Biochemist: How does a nanobody grip a helical surface where greasy side chains lie among charged ones? Our target is the Mu-like prophage protein gp16 from Treponema.

Target sequence: MDKRSNRSRLISLIHAQKNSAGLDEETYRLIVSGATGKHSCSECSMKELKEIFSDLNSVLSKQGKECYSFYPRWENPSMCDAVTARAKKLLGKDWKKRLDLFAKSRFKKDSYTKCDNNELKSVMAFLSKIDRKERVAK

Starting nanobody: DVQLVESGGGLVQPGGSLRLSCAASESDISKLLIAWYRQGPGEQRELVAVITSADKPAYADSVKGRFTISRDNAKNMVYLLMSNLRPEDTAVYYCNRNRGSPWGQGTQVTVSS

The predicted pose of the binder on its target:
Amino acid sequence: MDKRSNRSRLISLIHAQKNSAGLDEETYRLIVSGATGKHSCSECSMKELKEIFSDLNSVLSKQGKECYSFYPRWENPSMCDAVTARAKKLLGKDWKKRLDLFAKSRFKKDSYTKCDNNELKSVMAFLSKIDRKERVAK
Amino acid sequence: DVQLVESGGGLVQPGGSLRLSCAASESDISKLLIAWYRQGPGEQRELVAVITSADKPAYADSVKGRFTISRDNAKNMVYLLMSNLRPEDTAVYYCNRNRGSPWGQGTQVTVSS
Repeated sequence: MDKRSNRSRLISLIHAQKNSAGLDEETYRLIVSGATGKHSCSECSMKELKEIFSDLNSVLSKQGKECYSFYPRWENPSMCDAVTARAKKLLGKDWKKRLDLFAKSRFKKDSYTKCDNNELKSVMAFLSKIDRKERVAK
Repeated sequence: DVQLVESGGGLVQPGGSLRLSCAASESDISKLLIAWYRQGPGEQRELVAVITSADKPAYADSVKGRFTISRDNAKNMVYLLMSNLRPEDTAVYYCNRNRGSPWGQGTQVTVSS
């Protein structure tokens, strides 16, 4: 599993774009400076990095080369933490009891904290259905 | 390979202006990253400006604020507008793509009183 941050992953993609486009270091640094006023990607904000990424994809496209895709990953806590936070907000004081009953009924597990990631996706879908029903009832 | 031809050089007084042209005969210049380089007497060739195929310009510090690179896709041309010229801008100017094309003859710019 790639554990790098979204920022680090985007910088890695920008360097791959540089190499695929055949840019030497001098030209690459001039392009970064022209787009951002900064000497290297390490000094750039995420907004500036996304601009460089888009510009370099345009260069690759004009060269007839494959462009790169950047899909940000969730940088929040684990899936279990995300389920916990949403359940507390949506289900009130009984949130753990209700999640544990769902996990026991659906997956034969004593607690939702023992569910794997695929099972936790089902727990999240369960929470989404409750959220929709409560909004319609009001 | 892309063949690029430079033109528009000449003799100019300090503070003057010139516009250099970069033309390609058989290639769609809008698809190319084009850079201008210069080589003064006894000096190594240096990069002075680049324009990406996304029309994003960038400049070396020595020419920022004085030189403007632009692309005219309708004429299939890239230009370097040089303003407020100084004697140290005296050089042969070359355009080339970012990678690997043969250098052209260049165009001489001489800034002298």

Structural biologist: It must cover hydrocarbon without stranding charges away from water. Every structure and outcome here is computed, not measured. Numbering runs sequentially along each chain, not by antibody convention; mutated residues are the binder's, their partners the target's.

Biochemist: In CDR2, Thr52 touches target Ile31 and Val59, and Ala58 touches Leu30. CDR3's Asn98 meets Leu23 and hydrogen-bonds to Thr27 and Gly22's backbone. Would T52S+A58T+N98G hold more firmly?

Structural biologist: Much less firmly, by prediction. No reliable pose emerges, and any of the three could be responsible.

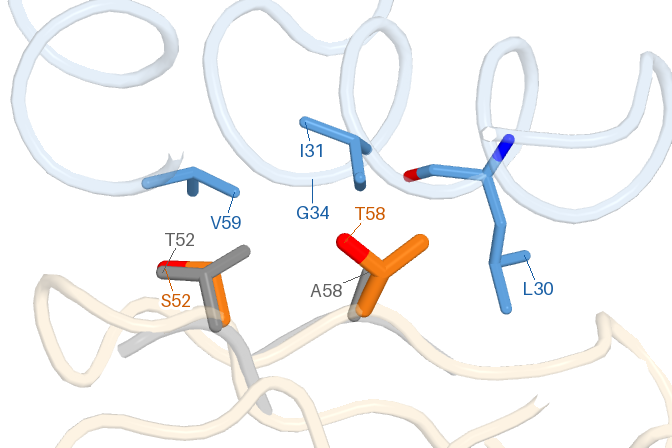
A58T and T52S overlaid on the earlier pose near target Leu30, Ile31 and Val59, with old side chains gray, new ones orange and target residues blue. Only one of the repeated predictions is pictured each time, with dashes for its possible hydrogen bonds; the description keeps to bonds found in a majority of the models.

Biochemist: CDR1's Ser30 grazes target Lys62, and CDR3's Arg99 rests against Gly22. Is S30R+R99N an improvement?

Structural biologist: A predicted step backward, with placement uncertain. Arginine near Lys62 might be repelled, but that mutation isn't isolated.

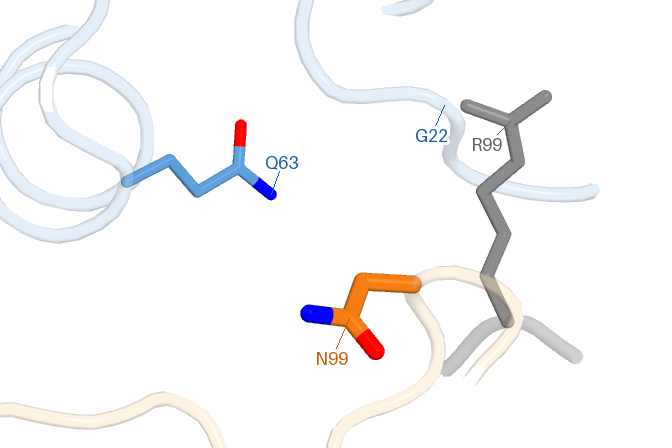
R99N with target Gly22 and Gln63.

Biochemist: CDR1's Leu33 touches target Thr27, Thr52 touches Ile31 and Val59, and Ser53 meets Lys62. I claim L33Y+T52V+S53M binds better. Agreed?

Structural biologist: No, it's predicted to bind worse. Without a dependable pose, contacts can't explain why.

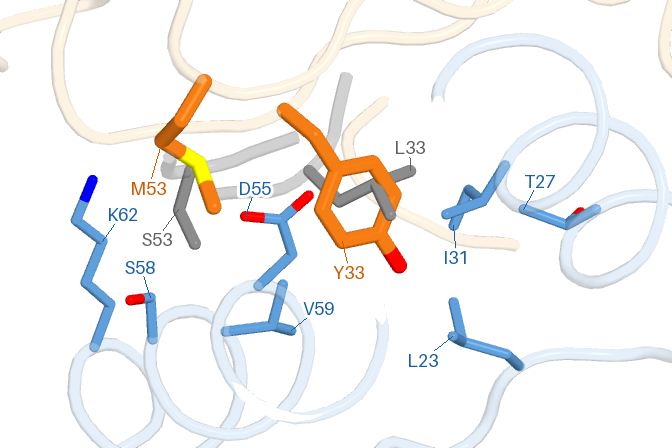
L33Y and S53M with target Thr27, Ile31, Val59 and Lys62.

Biochemist: Does S53Q alone, replacing that serine against target Lys62, favor binding?

Structural biologist: It does in the model, and becomes the working design. Glutamine keeps Lys62 and adds Val59, probably through its longer reach.

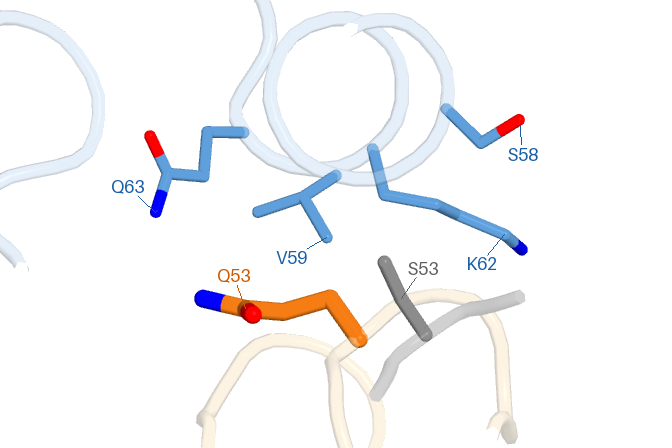
S53Q with target Val59 and Lys62.

Biochemist: Leu33 meets target Thr27, Thr52 meets Ile31 and Val59, and CDR2's Tyr59 brushes Leu30. Would L33R+T52D+Y59P help?

Structural biologist: Probably not; it looks far worse, with no settled pose. Burying charges is costly, and proline could distort the backbone.

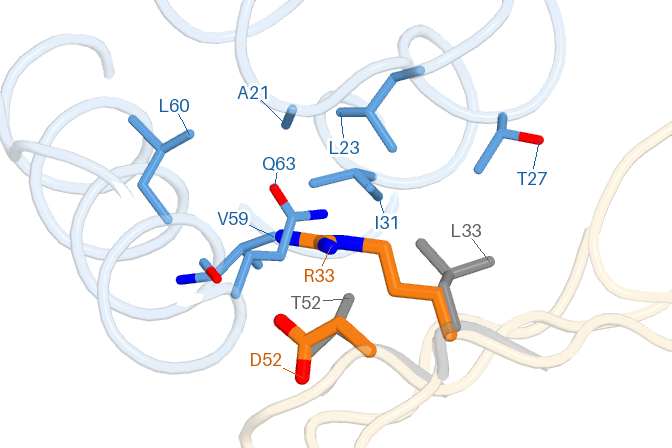
L33R and T52D overlaid on the earlier pose, with target Thr27, Ile31 and Val59.

Biochemist: Leu33 and Asn98 share target Thr27; Asn98 also meets Gly22, Leu23 and Asp24. Suppose L33F+N98E were present: a poorer binder?

Structural biologist: Much poorer, computationally, and not reliably placed. The ring may crowd Thr27, or glutamate may repel Asp24.

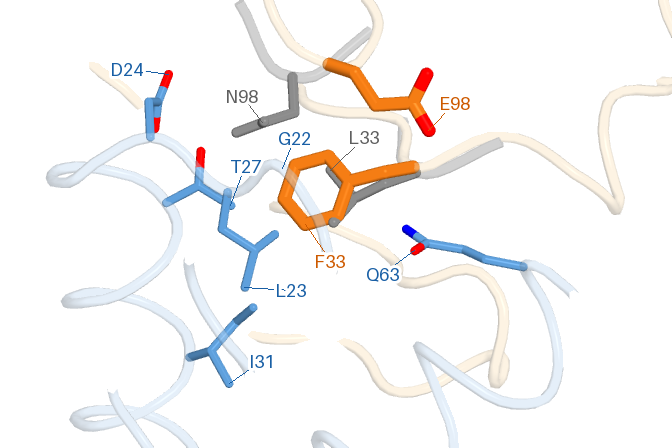
N98E and L33F with target Leu23, Asp24 and Thr27.

Biochemist: Leu33 lies against target Thr27, and CDR2's Val50 against Leu30. Would L33I+V50I tighten the grip?

Structural biologist: The predicted grip is far weaker, the pose unclear. Both remain greasy, so shape may matter.

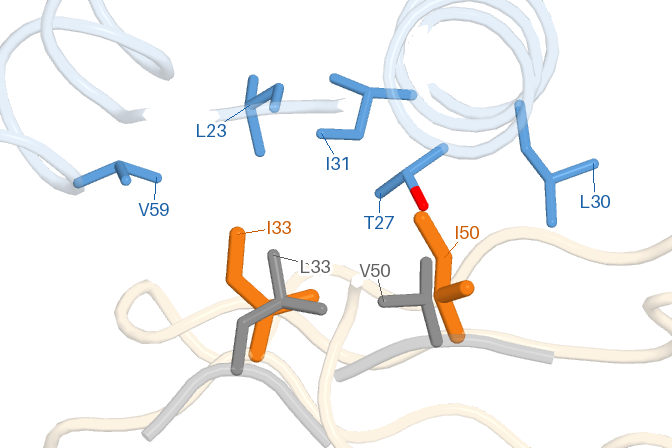
V50I and L33I with target Thr27, Leu30 and Ile31.

Biochemist: Val50 contacts target Leu30, which Tyr59 only skims. Does V50H+Y59I improve on the working design?

Structural biologist: It's a large predicted setback, without a credible pose. Polar histidine may suit Leu30 poorly, though losing tyrosine could also hurt.

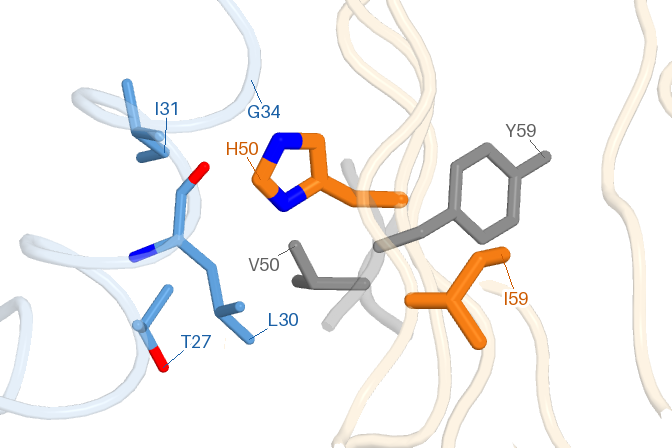
V50H and Y59I with target Thr27, Leu30 and Ile31.

Biochemist: CDR2's Ala54 grazes target Ser58 and Val59. My claim is that A54K binds better.

Structural biologist: The model disagrees: far worse, with no convincing placement. Perhaps this spot needs something small.

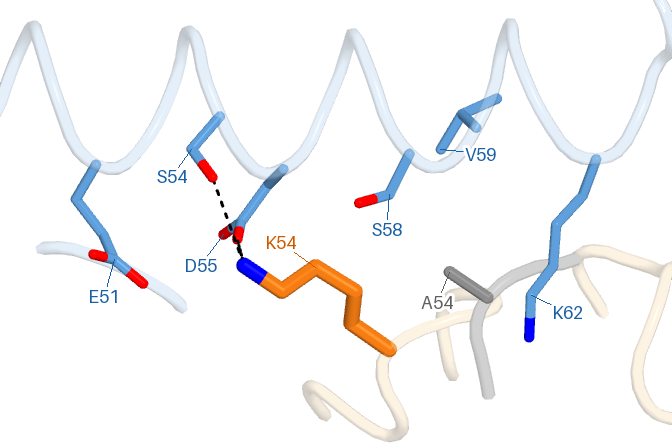
A54K with target Asp55, Ser58 and Val59.

Biochemist: Leu33 touches target Thr27; CDR2's Lys56 forms salt bridges with Glu51 and Asp55. How does L33V+K56D affect binding?

Structural biologist: It's predicted to disfavor binding strongly, leaving the pose unresolved. Aspartate would face two acids, though valine may share the blame.

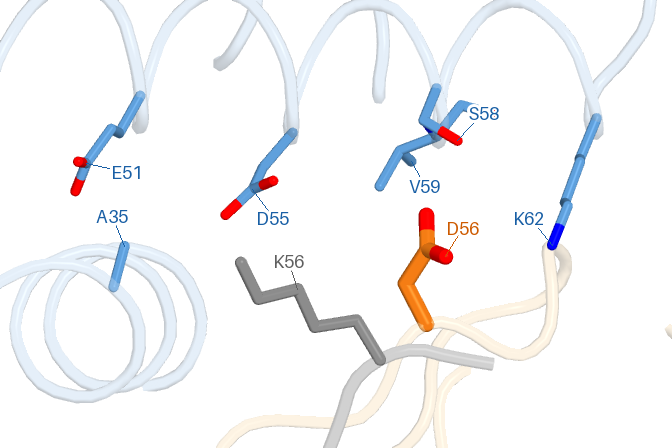
K56D with target Glu51 and Asp55.

Biochemist: CDR1's Lys31 now has no lasting contact, and Val50 touches target Leu30. Would K31L+V50L make a better binder?

Structural biologist: Probably, yes, and both carry forward. Leu50 spans target Thr27, Leu30 and Ile31, while Leu31 skims Lys62. Broader hydrophobic cover may help, as may removing a positive charge near Lys62.

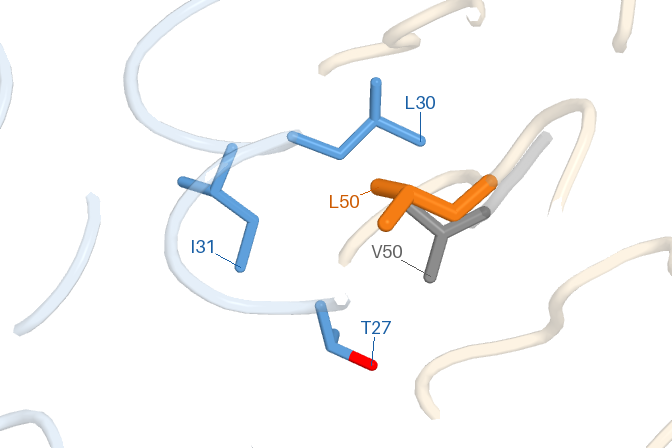
V50L with target Thr27, Leu30 and Ile31.

Biochemist: Ala54 now brushes target Asp55 and Ser58. Would A54K make this working design poorer?

Structural biologist: Much poorer, by prediction. Yet lysine pairs with Asp55, touches Ser58 and hydrogen-bonds to Ser54, while binder Arg99 gains salt bridges to Asp24 and Glu26. Binder Thr52 loses Ile31, but the contacts don't really explain the drop.

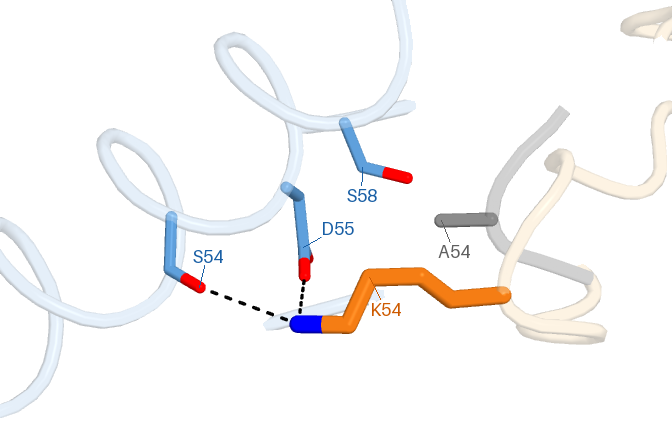
A54K with target Ser54, Asp55 and Ser58.

Biochemist: Leu33 still rests on target Thr27. Would L33V alone hold more firmly?

Structural biologist: Far less firmly in the model, with no trustworthy pose. Leucine's length and branching probably fit here better than valine's.

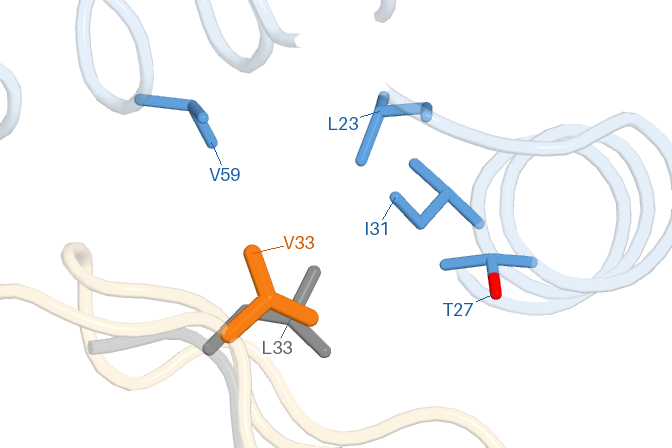
L33V with target Thr27 and Ile31.

Biochemist: Asn98 touches target Leu23 and hydrogen-bonds to Gly22 and Thr27. Is N98Y an improvement?

Structural biologist: A long step backward, as predicted here. Tyrosine touches Leu23 and Thr27 and hydrogen-bonds to Asp24, and binder Lys64 bonds to Ser33. However, binder Leu33 and Leu50 both lose Thr27, suggesting the ring displaces them.

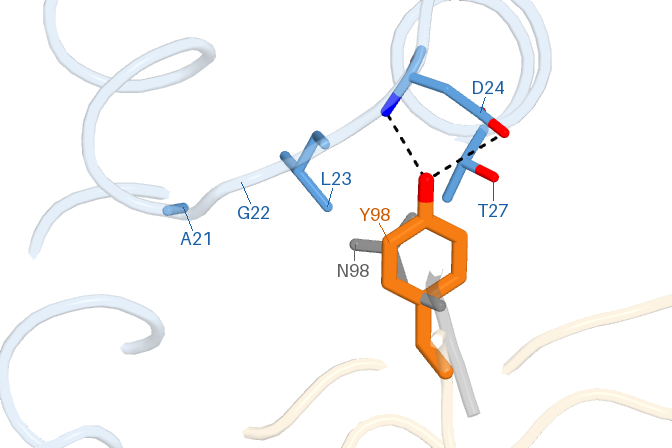
N98Y with target Leu23, Asp24 and Thr27.

Biochemist: Leu50 covers target Thr27, Leu30 and Ile31, Thr52 touches Ile31, and Arg99 hydrogen-bonds to Gly22's backbone. I propose L50K+T52I+R99F binds better.

Structural biologist: I disagree; predicted binding is far worse and placement doubtful. Lysine on the greasy patch is one suspect of three.

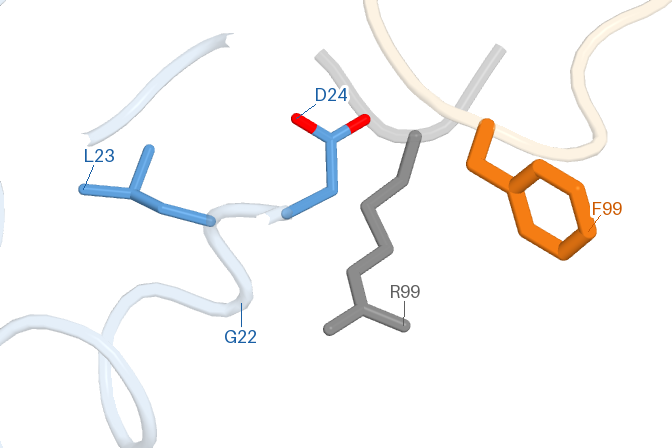
R99F overlaid on the earlier pose, with target Gly22, Leu23 and Asp24.

Biochemist: Gln53 touches target Val59 and Lys62, Lys56 pairs with Asp55, and Asn98 meets Gly22, Leu23 and Thr27. Does Q53T+K56R+N98K favor binding?

Structural biologist: The prediction says so, and all three are kept. Thr53 hydrogen-bonds to Ser58 and the backbone of Ser58 and Val59, still touching Lys62. Arg56 bridges Glu51 and Asp55 and lies against Gly34 and Ala35. Lys98 makes no persistent contact. Elsewhere, Arg99 pairs with Glu26, and Leu33 gains target Ile31 as Thr52 loses it. The new polar contacts plausibly help, but credit is shared.

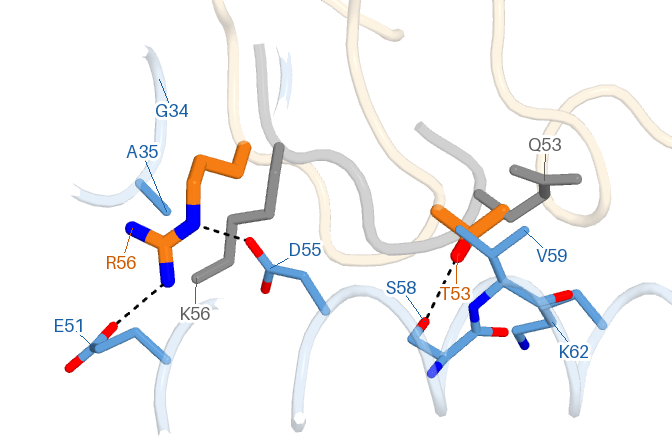
Q53T and K56R with target Glu51, Asp55, Ser58 and Val59.

Biochemist: Leu50 spans target Thr27, Leu30 and Ile31; Tyr59 grazes Leu30. Would L50M+Y59P be better?

Structural biologist: Probably not; it looks much worse, with no clear pose. Flexible methionine or rigid proline could spoil the fit.

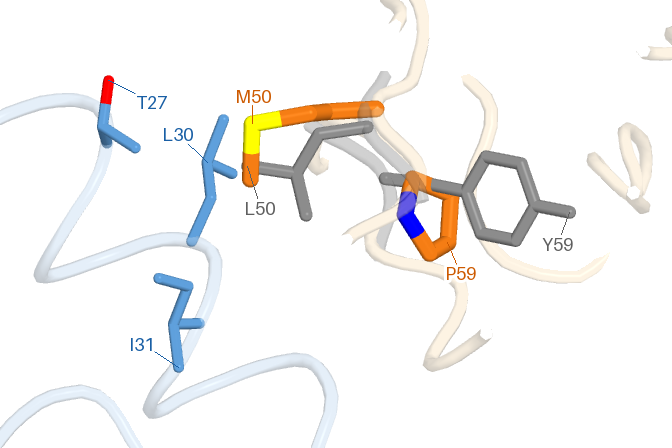
L50M and Y59P with target Thr27, Leu30 and Ile31.

Biochemist: Leu50 keeps those partners, and Ala58 touches target Leu30. Suppose we had L50Y+A58L: poorer?

Structural biologist: Yes, far poorer by prediction, and not confidently placed. Two larger side chains may overcrowd Leu30.

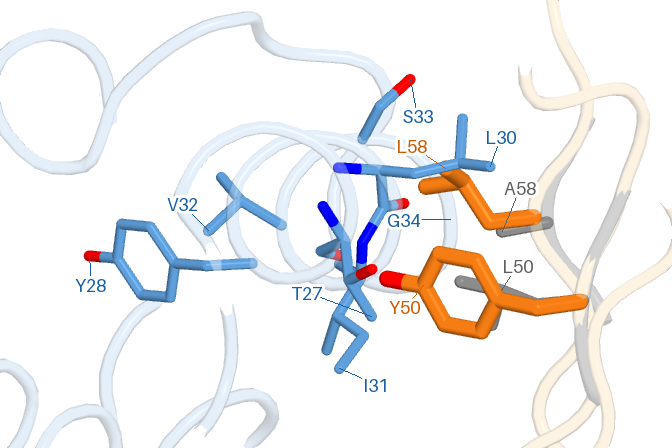
L50Y and A58L overlaid on the earlier pose, with target Thr27, Leu30 and Ile31.

Biochemist: Which design comes out best, and what does this target want?

Structural biologist: The one carrying K31L+V50L+S53T+K56R+N98K. It's predicted to bind far better than the start, though its interface is only moderately certain.

Final sequence: DVQLVESGGGLVQPGGSLRLSCAASESDISLLLIAWYRQGPGEQRELVALITTADRPAYADSVKGRFTISRDNAKNMVYLLMSNLRPEDTAVYYCNRKRGSPWGQGTQVTVSS

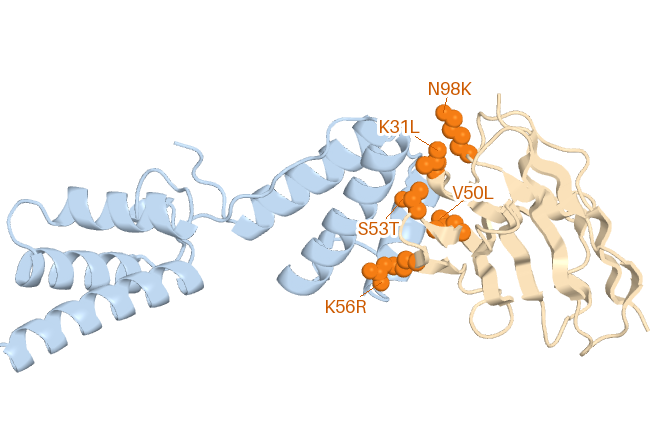
The final complex, target pale blue and binder pale orange, with side chains that differ from the start as orange spheres.

Structural biologist: The predictions favor a snug aliphatic center: binder Leu33 and Leu50 over target Thr27 and Ile31, with Leu50, framework Leu47 and small Ala58 around Leu30. At the rim, they favor a hydrogen-bonding threonine at binder position 53 for target Ser58 and Val59, and arginines at 56 and 99 for Glu51, Asp55 and Glu26. Binder Leu31 sits against Lys62.

They disfavor valine at binder position 33, lysine at 54 and tyrosine at 98, each tried alone. Combined mutations warn more tentatively against charges or rings in the center, acids facing acids and proline at 59. Extra contacts alone don't ensure better predicted binding.